Mutating a minibinder against a bacterial ParB/Sulfiredoxin domain protein

The target is a bacterial ParB/Sulfiredoxin domain-containing protein.

Target sequence: MSKKYIELPVKDWPNFEMSWDLTASAQHFSDDGISQDDFSLAYKEPLLIAWVKMHELDNALYGHSIRKKEEIWSIGCKDKVAKVIAYCVENKQMTPAHIQPHKSLNAITIIGGNHRLAVCRALELEIIPVLIERIYENDLKNIINVDRVEEAI

Starting minibinder: MIVFRSPEEFERKRREPMAGLRELKREVEEETGNQDLIQQIEDFLVILADPTPEELARAFIILRAFLRYNFGQ

Folding the sequences together gives this model.
């Protein structure tokens, strides 16, 4: 079903809008292969939702996390990008990407969700939600301007 | 929850996975060039470079899931 989107230019994508699943119970979907139980063991409380400007996030990325919208079909698995597109075309809610700021590096790494971020870049979304641990909220705010922070539903 | 009994155990546990992760990164670079996997391995190395005890304990949980899911380990 999703294979028809592989390498399709953005101008040829079906029209859709990203719809976000802001529930705590869905957060484990942001990280590869982690079960809900292991996610709860790793993170003692739900991650916060921070609404950030896409361009500010991209300008703060560290190392191999750095991405440009032109790289959408080369960032990893083309099948995963195509699946994000299919998911959004079906009007399903997407779990936000999970990020981690690093105070010592004055930069941000992406813990999970590279492919959904790639779609966000391709669509040129201005403001997106991301998941962040409460313990890093202030570190994030010291690196980029955060539009708002809210609790997961 | 992982609890570290001594500074020496903490440092050993922090250091122990790093060489393997660097080798795994090289293998991914050479075999597929999968940038998603390369980035995630680099992120683990960033965390392992100077973690708090909580960050290290958390990293082991996430890394185990990542390796099992992507590499069958």
């Amino acid at each position: 079903m999703s294979k028809k989107y592989i390498e399709l230019p953005v101008k040829d994508w079906p029209n859709f809008e990203m719809s976000w699943d802001l529930t705590a119970s869905a957060q484990h979907f942001s990280d590869d292969g982690i079960s809900q139980d292991d996610f709860s063991l790793a993170y003692k409380e739900p991650l916060l939702i921070a609404w950030v400007k896409m361009h500010e996030l991209d300008n703060a990325l560290y190392g191999h996390s750095i991405r440009k919208k032109e790289e959408i079909w080369s960032i990893g698995c083309k099948d995963k990008v195509a699946k994000v597109i299919a998911y959004c075309v079906e009007n399903k809610q997407m779990t936000p990407a999970h990020i981690q700021p690093h105070k010592s590096l004055n930069a941000i790494t992406i813990i999970g969700g590279n492919h959904r971020l790639a779609v966000c870049r391709a669509l040129e979304l201005e403001i997106i939600p991301v998941l962040i641990e409460r313990i890093y909220e202030n570190d994030l705010k010291n690196i980029i301007n955060v539009d708002r922070v809210e609790e997961a539903i | 929850m992982i609890v570290f009994r001594s500074p020496e155990e903490f440092e050993r546990k922090r250091r122990e996975p790093m060489a393997g992760l660097r080798e795994l990164k090289r293998e991914v670079e050479e075999e597929t060039g999968n940038q998603d996997l390369i980035q995630q391995i680099e992120d683990f190395l960033v965390i392992l470079a100077d973690p708090t005890p909580e960050e290290l304990a958390r990293a082991f949980i996430i890394l185990r899931a990542f390796l099992r899911y992507n590499f069958g380990q």

All structures and binding outcomes here are computer predictions, not laboratory measurements.

The starting design is our first template, the best design so far, against which a mutant is judged. We begin with p.Asp36Pro in binder helix 2. Asp36 hydrogen-bonds to the target's Asn114, touches His115 and makes a backbone hydrogen bond with Ile75, but lies near the like-charged Asp32. The mutation is predicted to be neutral, so the template stays. Proline rests against Gly76 and His115, and relief from charge repulsion may offset the lost hydrogen bonds.

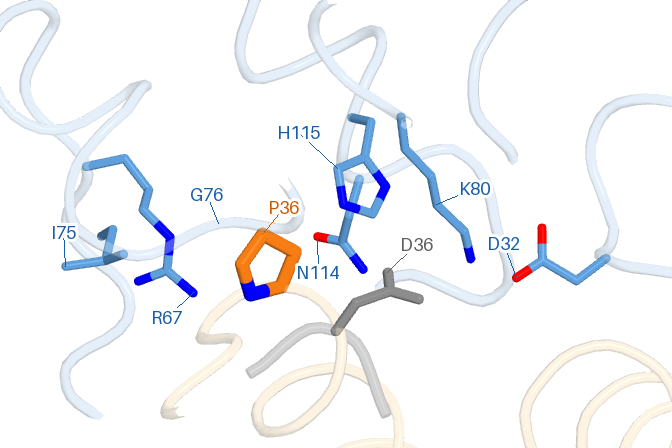
The p.Asp36Pro site with Asp32, Ile75, Gly76, Asn114 and His115, showing the old side chain in gray, the new one in orange and target residues in blue. Here and below, any dashes link polar atoms that lie close in one sampled model; the discussion ignores those that don't recur across predictions.

In helix 3, p.Arg64Asn replaces an arginine that forms a salt bridge with the target's Asp38. Predicted binding is unchanged, and Arg64 remains. The shorter asparagine finds no lasting partner, which suggests that this bridge contributes little. Exposed ion pairs often do, because water competes for both charges.

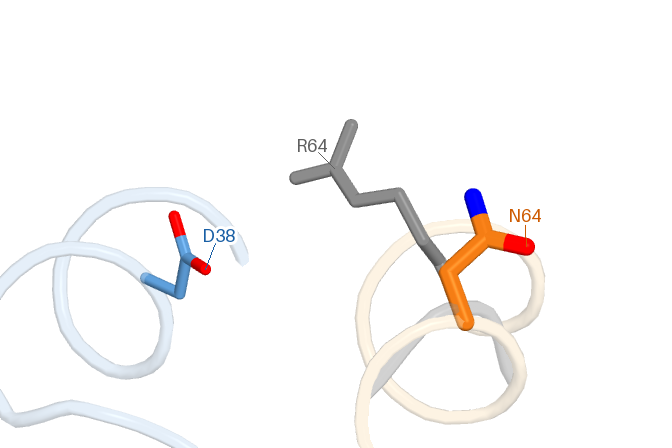
The p.Arg64Asn site with target Asp38.

The mutant p.Arg58His alters another helix 3 arginine. This one lies against the target's Ala42, Tyr43 and Glu133, forms a salt bridge with Glu133 and hydrogen-bonds to Tyr136. The mutation is predicted to be severely damaging and is discarded. No reliable bound arrangement emerges, so we cannot inspect the new contacts. A short, rigid ring plausibly fails to deliver a hydrogen-bond donor to Glu133.

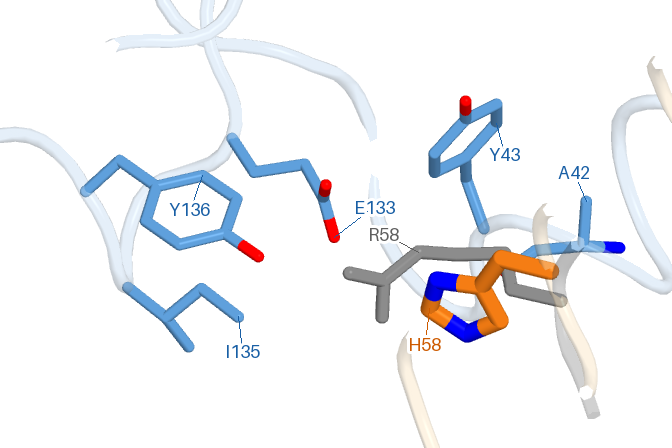
The p.Arg58His site with target Ala42, Tyr43, Glu133 and Tyr136.

Farther along helix 3, p.Tyr69Arg replaces a ring that covers the target's loop residues Asp32 and Gly33. Predicted binding is reduced, and the template keeps tyrosine. Arginine gains a salt bridge with Asp32 and still touches Gly33, while binder Asn34 and Gln35 lose contacts with Gly76 and Arg67. A flat aromatic surface may suit this loop better than a complementary charge.

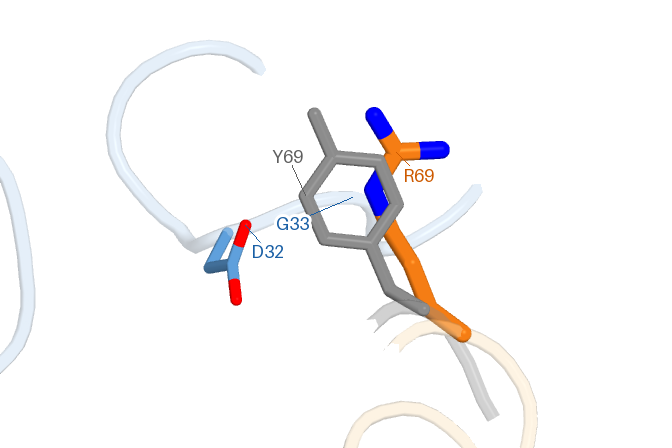
The p.Tyr69Arg site with target Asp32 and Gly33.

With p.Gln40Asn we shorten a helix 2 side chain that hydrogen-bonds to the target's Asp32. This is predicted to be tolerated, without a gain, so it is not adopted. Asparagine loses that bond and only grazes Ile111. Other contacts shift, including a new salt bridge from binder Arg68 to Asp38, so gains and losses may cancel.

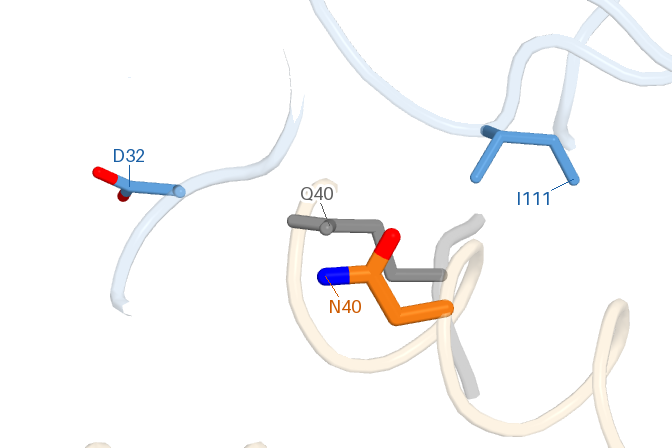
The p.Gln40Asn site with target Asp32 and Ile111.

The mutation p.Val46Ile adds a methylene group in helix 2, where valine sits against the target's Tyr62 and His102. It is predicted to improve binding, and this mutant becomes the template. Isoleucine retains both neighbors and also reaches Leu105. Extra nonpolar burial is a possible reason, although contacts also change elsewhere, with binder Asn34, Gln35 and Asn70 each giving one up.

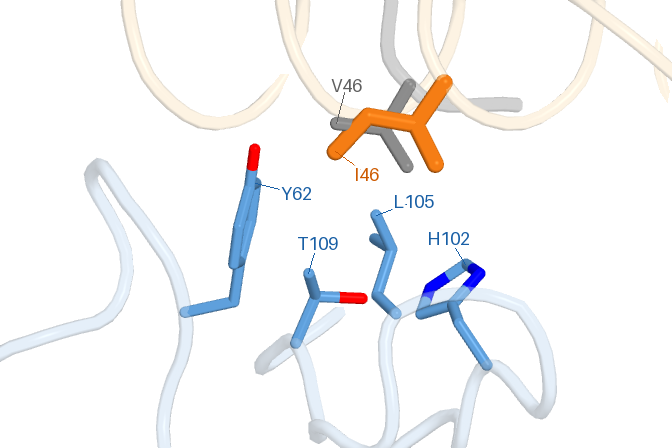
The p.Val46Ile site with target Tyr62, His102 and Leu105.

Next comes p.Gln39Arg in helix 2. In the current template, Gln39 nestles against the target's His64 and Ser65 and hydrogen-bonds to Ser65, Arg67, Asn114 and the Ile110 backbone. The change is predicted to be deleterious, and we set it aside. Arginine keeps the Ile110 bond but loses the others and brings a positive charge near Arg67, whose salt bridge with binder Asp36 disappears. Repulsion and a disrupted polar network probably both contribute.

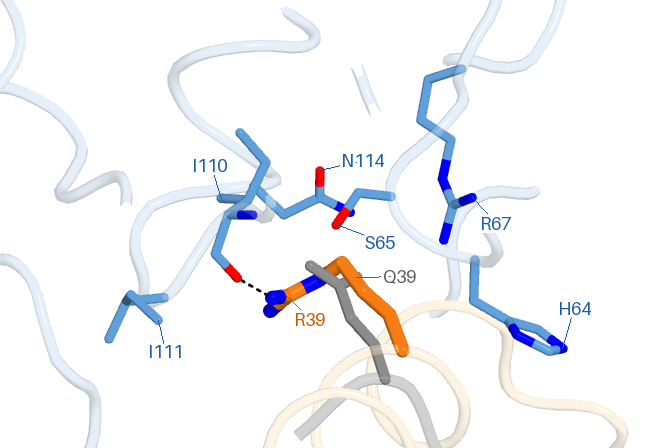
The p.Gln39Arg site with target His64, Ser65, Arg67, Ile110 and Asn114.

Also in helix 2, p.Ile47Thr puts a smaller, polar residue in place of an isoleucine that only brushes the target's Gln100 and His102. Predicted binding is sharply reduced, and Ile47 stays. The mutant yields no trustworthy complex. Such faint contacts do not explain so large an effect; perhaps isoleucine supports the binder's own fold.

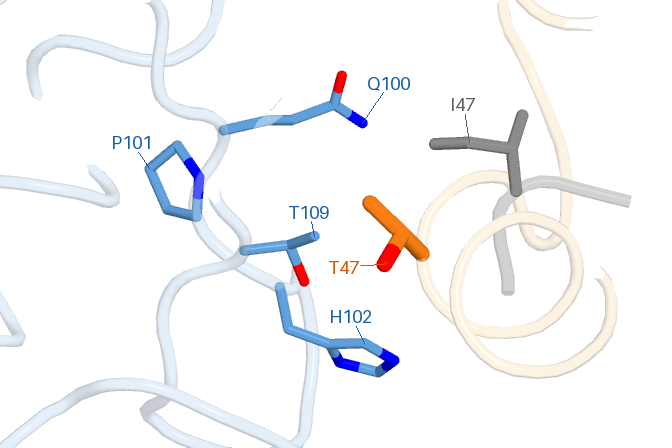
The p.Ile47Thr site with target Gln100 and His102.

Consider p.Ile38His, at a helix 2 position that leans on the target's His64. The substitution is predicted to impair binding and is not kept. Histidine touches the same residue, so the contacts alone offer no explanation. An aliphatic side chain may simply fit there better than a polar ring.

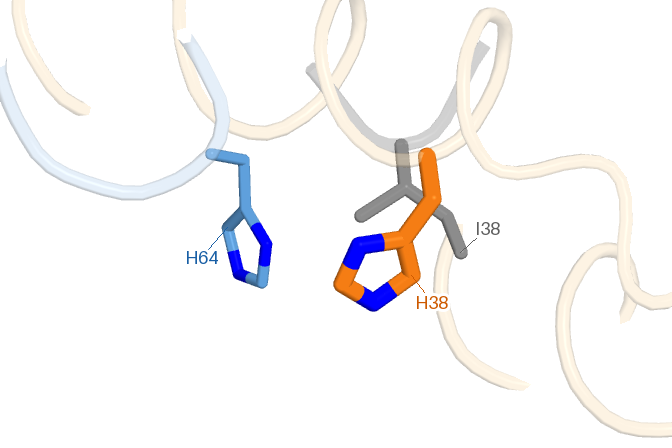
The p.Ile38His site with target His64.

We return to helix 3 for p.Arg58Ile. Arg58 still lies along the target's Ala42 and Tyr43, pairs with Glu133 and hydrogen-bonds to Tyr136. This mutant is predicted to be strongly deleterious, so arginine remains. Isoleucine preserves the contact with Ala42 and Tyr43 but neither polar interaction, and the bridge from binder Asp36 to Arg67 is also lost. Together with the histidine result, this suggests that the position needs both reach and a polar tip.

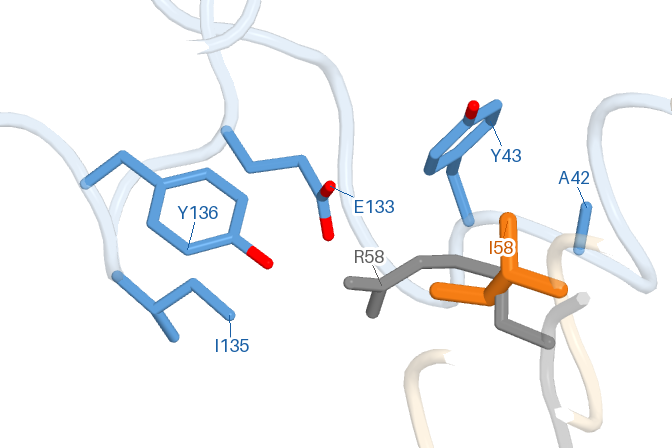
The p.Arg58Ile site with target Ala42, Tyr43, Glu133 and Tyr136.

The mutant p.Gln39Met swaps the amide that bonds to the target's Ser65, Arg67, Asn114 and Ile110 for a thioether of similar size. Predicted binding is reduced, and the template is retained. Methionine fits against His64, Ser65 and Asn114 but makes none of those hydrogen bonds, and binder Asp36 again loses its bridge to Arg67. Filling this polar site is apparently not enough.

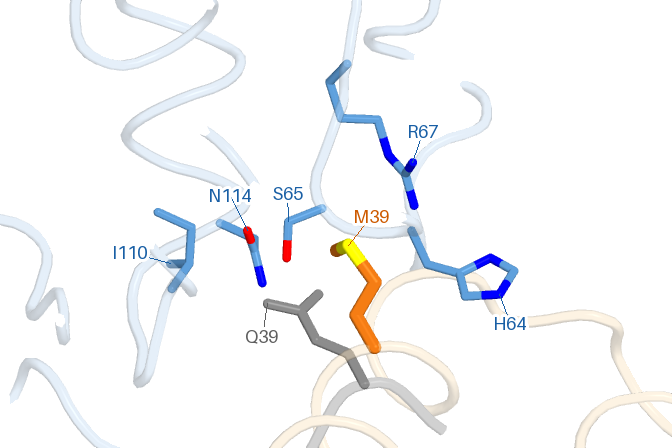
The p.Gln39Met site with target His64, Ser65, Arg67, Ile110 and Asn114.

In p.Ile62Val, a helix 3 residue touching the target's Ala42 is trimmed by one carbon. The mutation is predicted to be advantageous and joins Ile46 in a new template. Valine contacts Tyr43 instead. The smaller side chain may let the helix settle more comfortably, though this modest shift in contacts does not establish a cause.

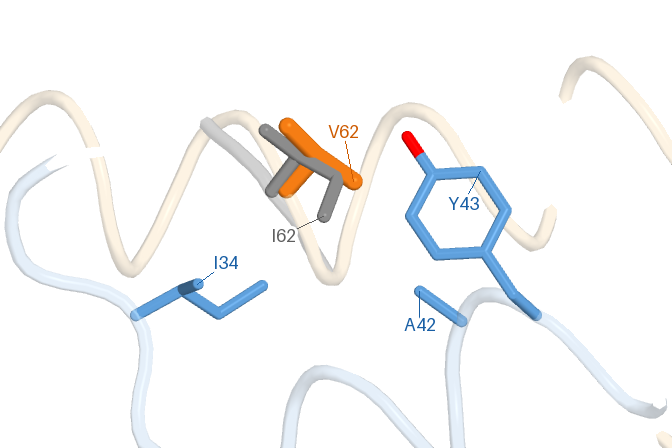
The p.Ile62Val site with target Ala42 and Tyr43.

Now take p.Gln39Thr. In this template, Gln39 hydrogen-bonds to the backbone of the target's His64 and lies against His64 and Thr109. Threonine is predicted to be highly damaging and is rejected. It keeps the His64 interactions and bonds to Arg67, but misses Thr109, while binder Gln35 loses His64 and Asp36 loses its hydrogen bond to Asn114. Taken with arginine and methionine, this implies that the site prefers glutamine's combination of length, neutrality and hydrogen bonding.

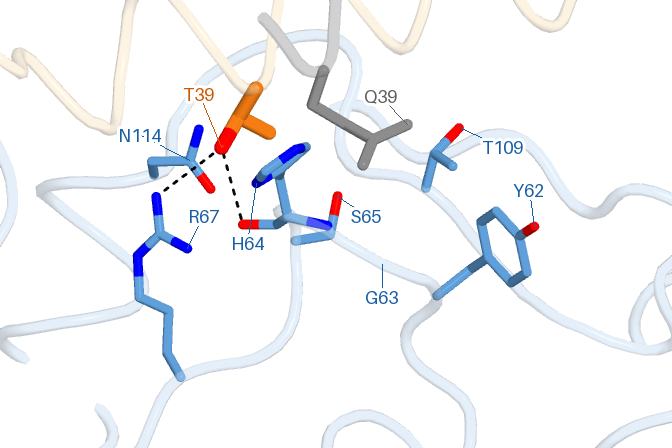
The p.Gln39Thr site with target His64, Arg67, Thr109 and Asn114.

One helical turn away, p.Asp43Asn removes the charge from a residue that touches and hydrogen-bonds to the target's Thr109. Predicted binding is improved, and the template now carries Asn43, Ile46 and Val62. Asparagine bonds to the Ile110 backbone, while binder Gln39 gains contacts with Ser65 and Arg67 and Gln35 lets go of His64. An amide can donate as well as accept hydrogen bonds and costs less to bury than a carboxylate, which may suit this target strand.

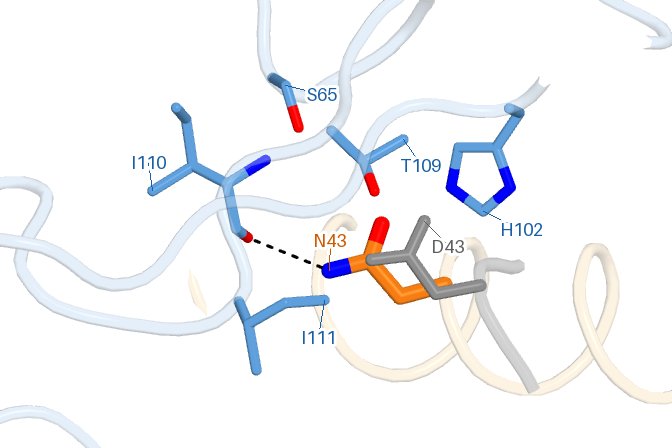
The p.Asp43Asn site with target Thr109 and Ile110.

The mutation p.Ala65Asn enlarges a helix 3 residue that rests on the target's Ile34. It is predicted to be neutral, and we keep alanine. Asparagine maintains that contact and adds a hydrogen bond to Asp38. The new bond may only repay the cost of shedding water and of asparagine's lower helix propensity.

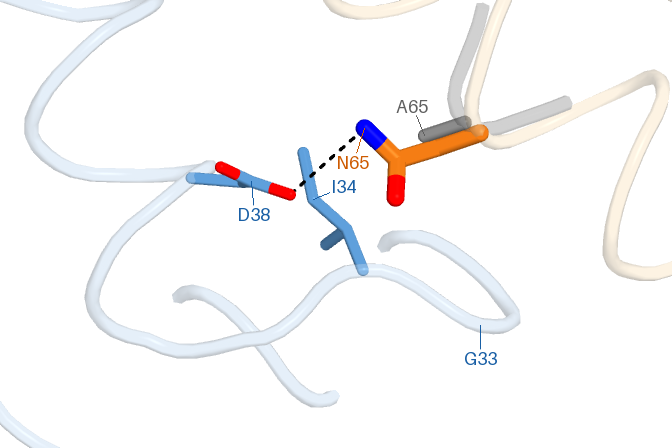
The p.Ala65Asn site with target Ile34 and Asp38.

With p.Ile46Val we restore the original residue where isoleucine meets the target's Tyr62, His102 and Leu105. Predicted binding is essentially unchanged, so Ile46 stays. Valine no longer reaches Leu105, but binder Glu42 now touches Tyr62 and may compensate. The earlier predicted advantage of isoleucine thus seems to depend on the surrounding sequence, and the Leu105 contact looks dispensable here.

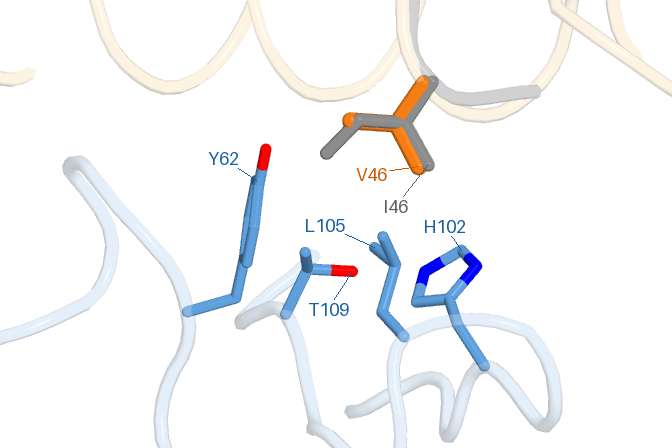
The p.Ile46Val site with target Tyr62, His102 and Leu105.

In helix 1, p.Lys25Arg exchanges one basic residue for another at a position that just skims the target's His64. The exchange is predicted to be tolerated, with no benefit, and is not carried forward. Arginine makes no persistent target contact, as fits a position at the margin of the interface.

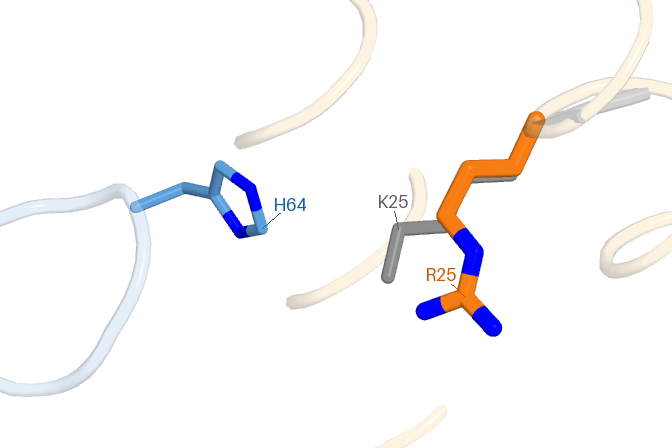
The p.Lys25Arg site with target His64.

For p.Asp36Ile, note that Asp36 now forms a salt bridge with the target's Arg67 and hydrogen-bonds to Asn114 and His115. The mutation is predicted to impair binding, so aspartate is retained. Isoleucine lies against Ile75, Gly76, Asn114 and His115 and makes a backbone hydrogen bond with Ile75, but gives up the side chain's polar interactions. Proline may have escaped a penalty because it was tested in the starting design, where Asp36 lacked the bridge and sat near Asp32.

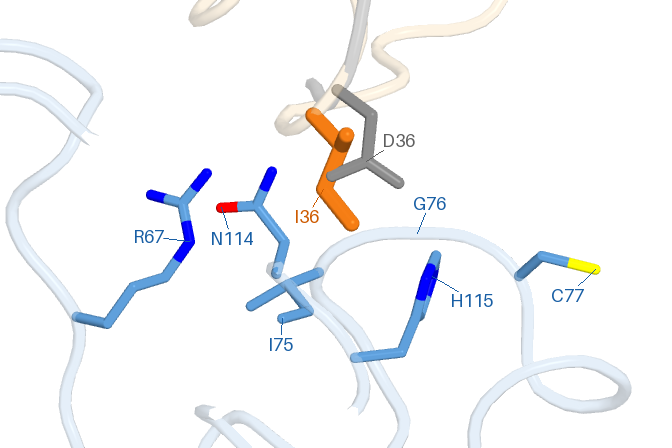
The p.Asp36Ile site with target Arg67, Ile75, Gly76, Asn114 and His115.

The mutant p.Arg58Gln removes the charge from the helix 3 residue that lies along the target's Ala42 and Tyr43 and pairs with Glu133. It is predicted to be neutral, leaving the template as it is. Glutamine keeps both neighbors and hydrogen-bonds to Glu133 and the Ala42 backbone. Although histidine and isoleucine were tested in earlier templates, the comparison suggests that a long, flexible donor reaching Glu133 matters more than positive charge.

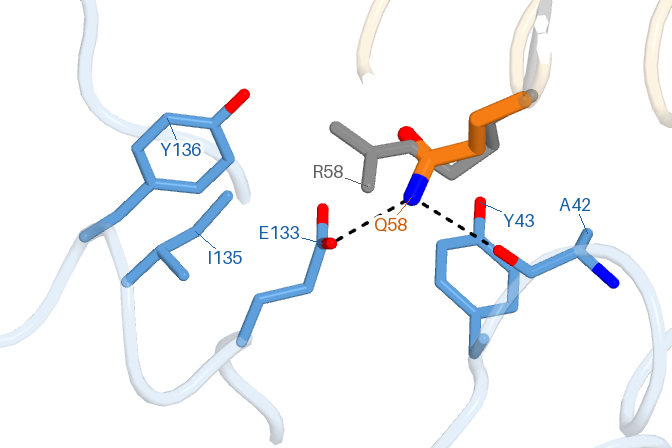
The p.Arg58Gln site with target Ala42, Tyr43 and Glu133.

The best design overall is p.Asp43Asn/p.Val46Ile/p.Ile62Val. Its predicted binding is greatly improved over the starting design, and its interface is modelled with confidence.

Final minibinder: MIVFRSPEEFERKRREPMAGLRELKREVEEETGNQDLIQQIENFLIILADPTPEELARAFIVLRAFLRYNFGQ

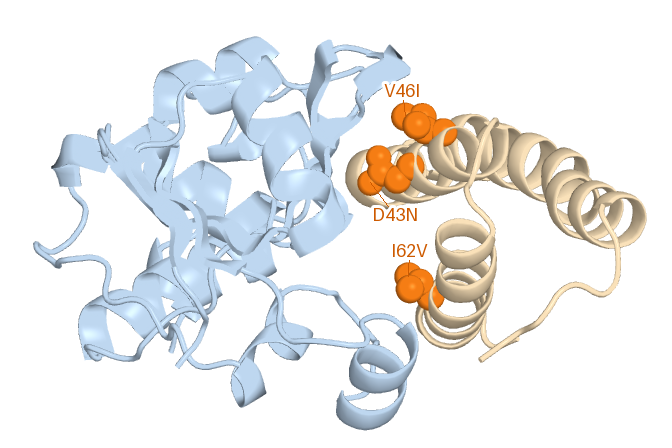
The final complex, with the target in pale blue, the binder in pale orange and side chains that differ from the start as orange spheres.

For this target, the predictions favor a binder whose helix 2 presents a closely fitted polar surface. Binder Gln39 is central, supplying a neutral amide to the target's Arg67, Asn114 and Ile110 backbone. Aspartate is favored at position 36 when it can pair with Arg67, and asparagine at 43, facing Ile110. Aliphatic residues flank this network: isoleucine at 38 against His64, isoleucine or valine at 46 against Tyr62 and His102, and isoleucine at 47, whose role remains unexplained.

On helix 3, the predictions favor arginine or glutamine at 58 to reach the target's Glu133, valine over isoleucine at 62, and tyrosine at 69 over Asp32 and Gly33. Binder Glu42, Glu55 and Ile61 also make contacts in the final model but were not varied. Positions 25, 40, 64 and 65 each tolerate the one substitution tried.

The predictions argue against charged, nonpolar or short replacements for Gln39, histidine or isoleucine at 58, threonine at 47, histidine at 38, arginine at 69, and isoleucine in place of a well-paired Asp36. Here, small adjustments of shape and polarity are predicted to help, while an added salt bridge or hydrogen bond is no guarantee of a gain.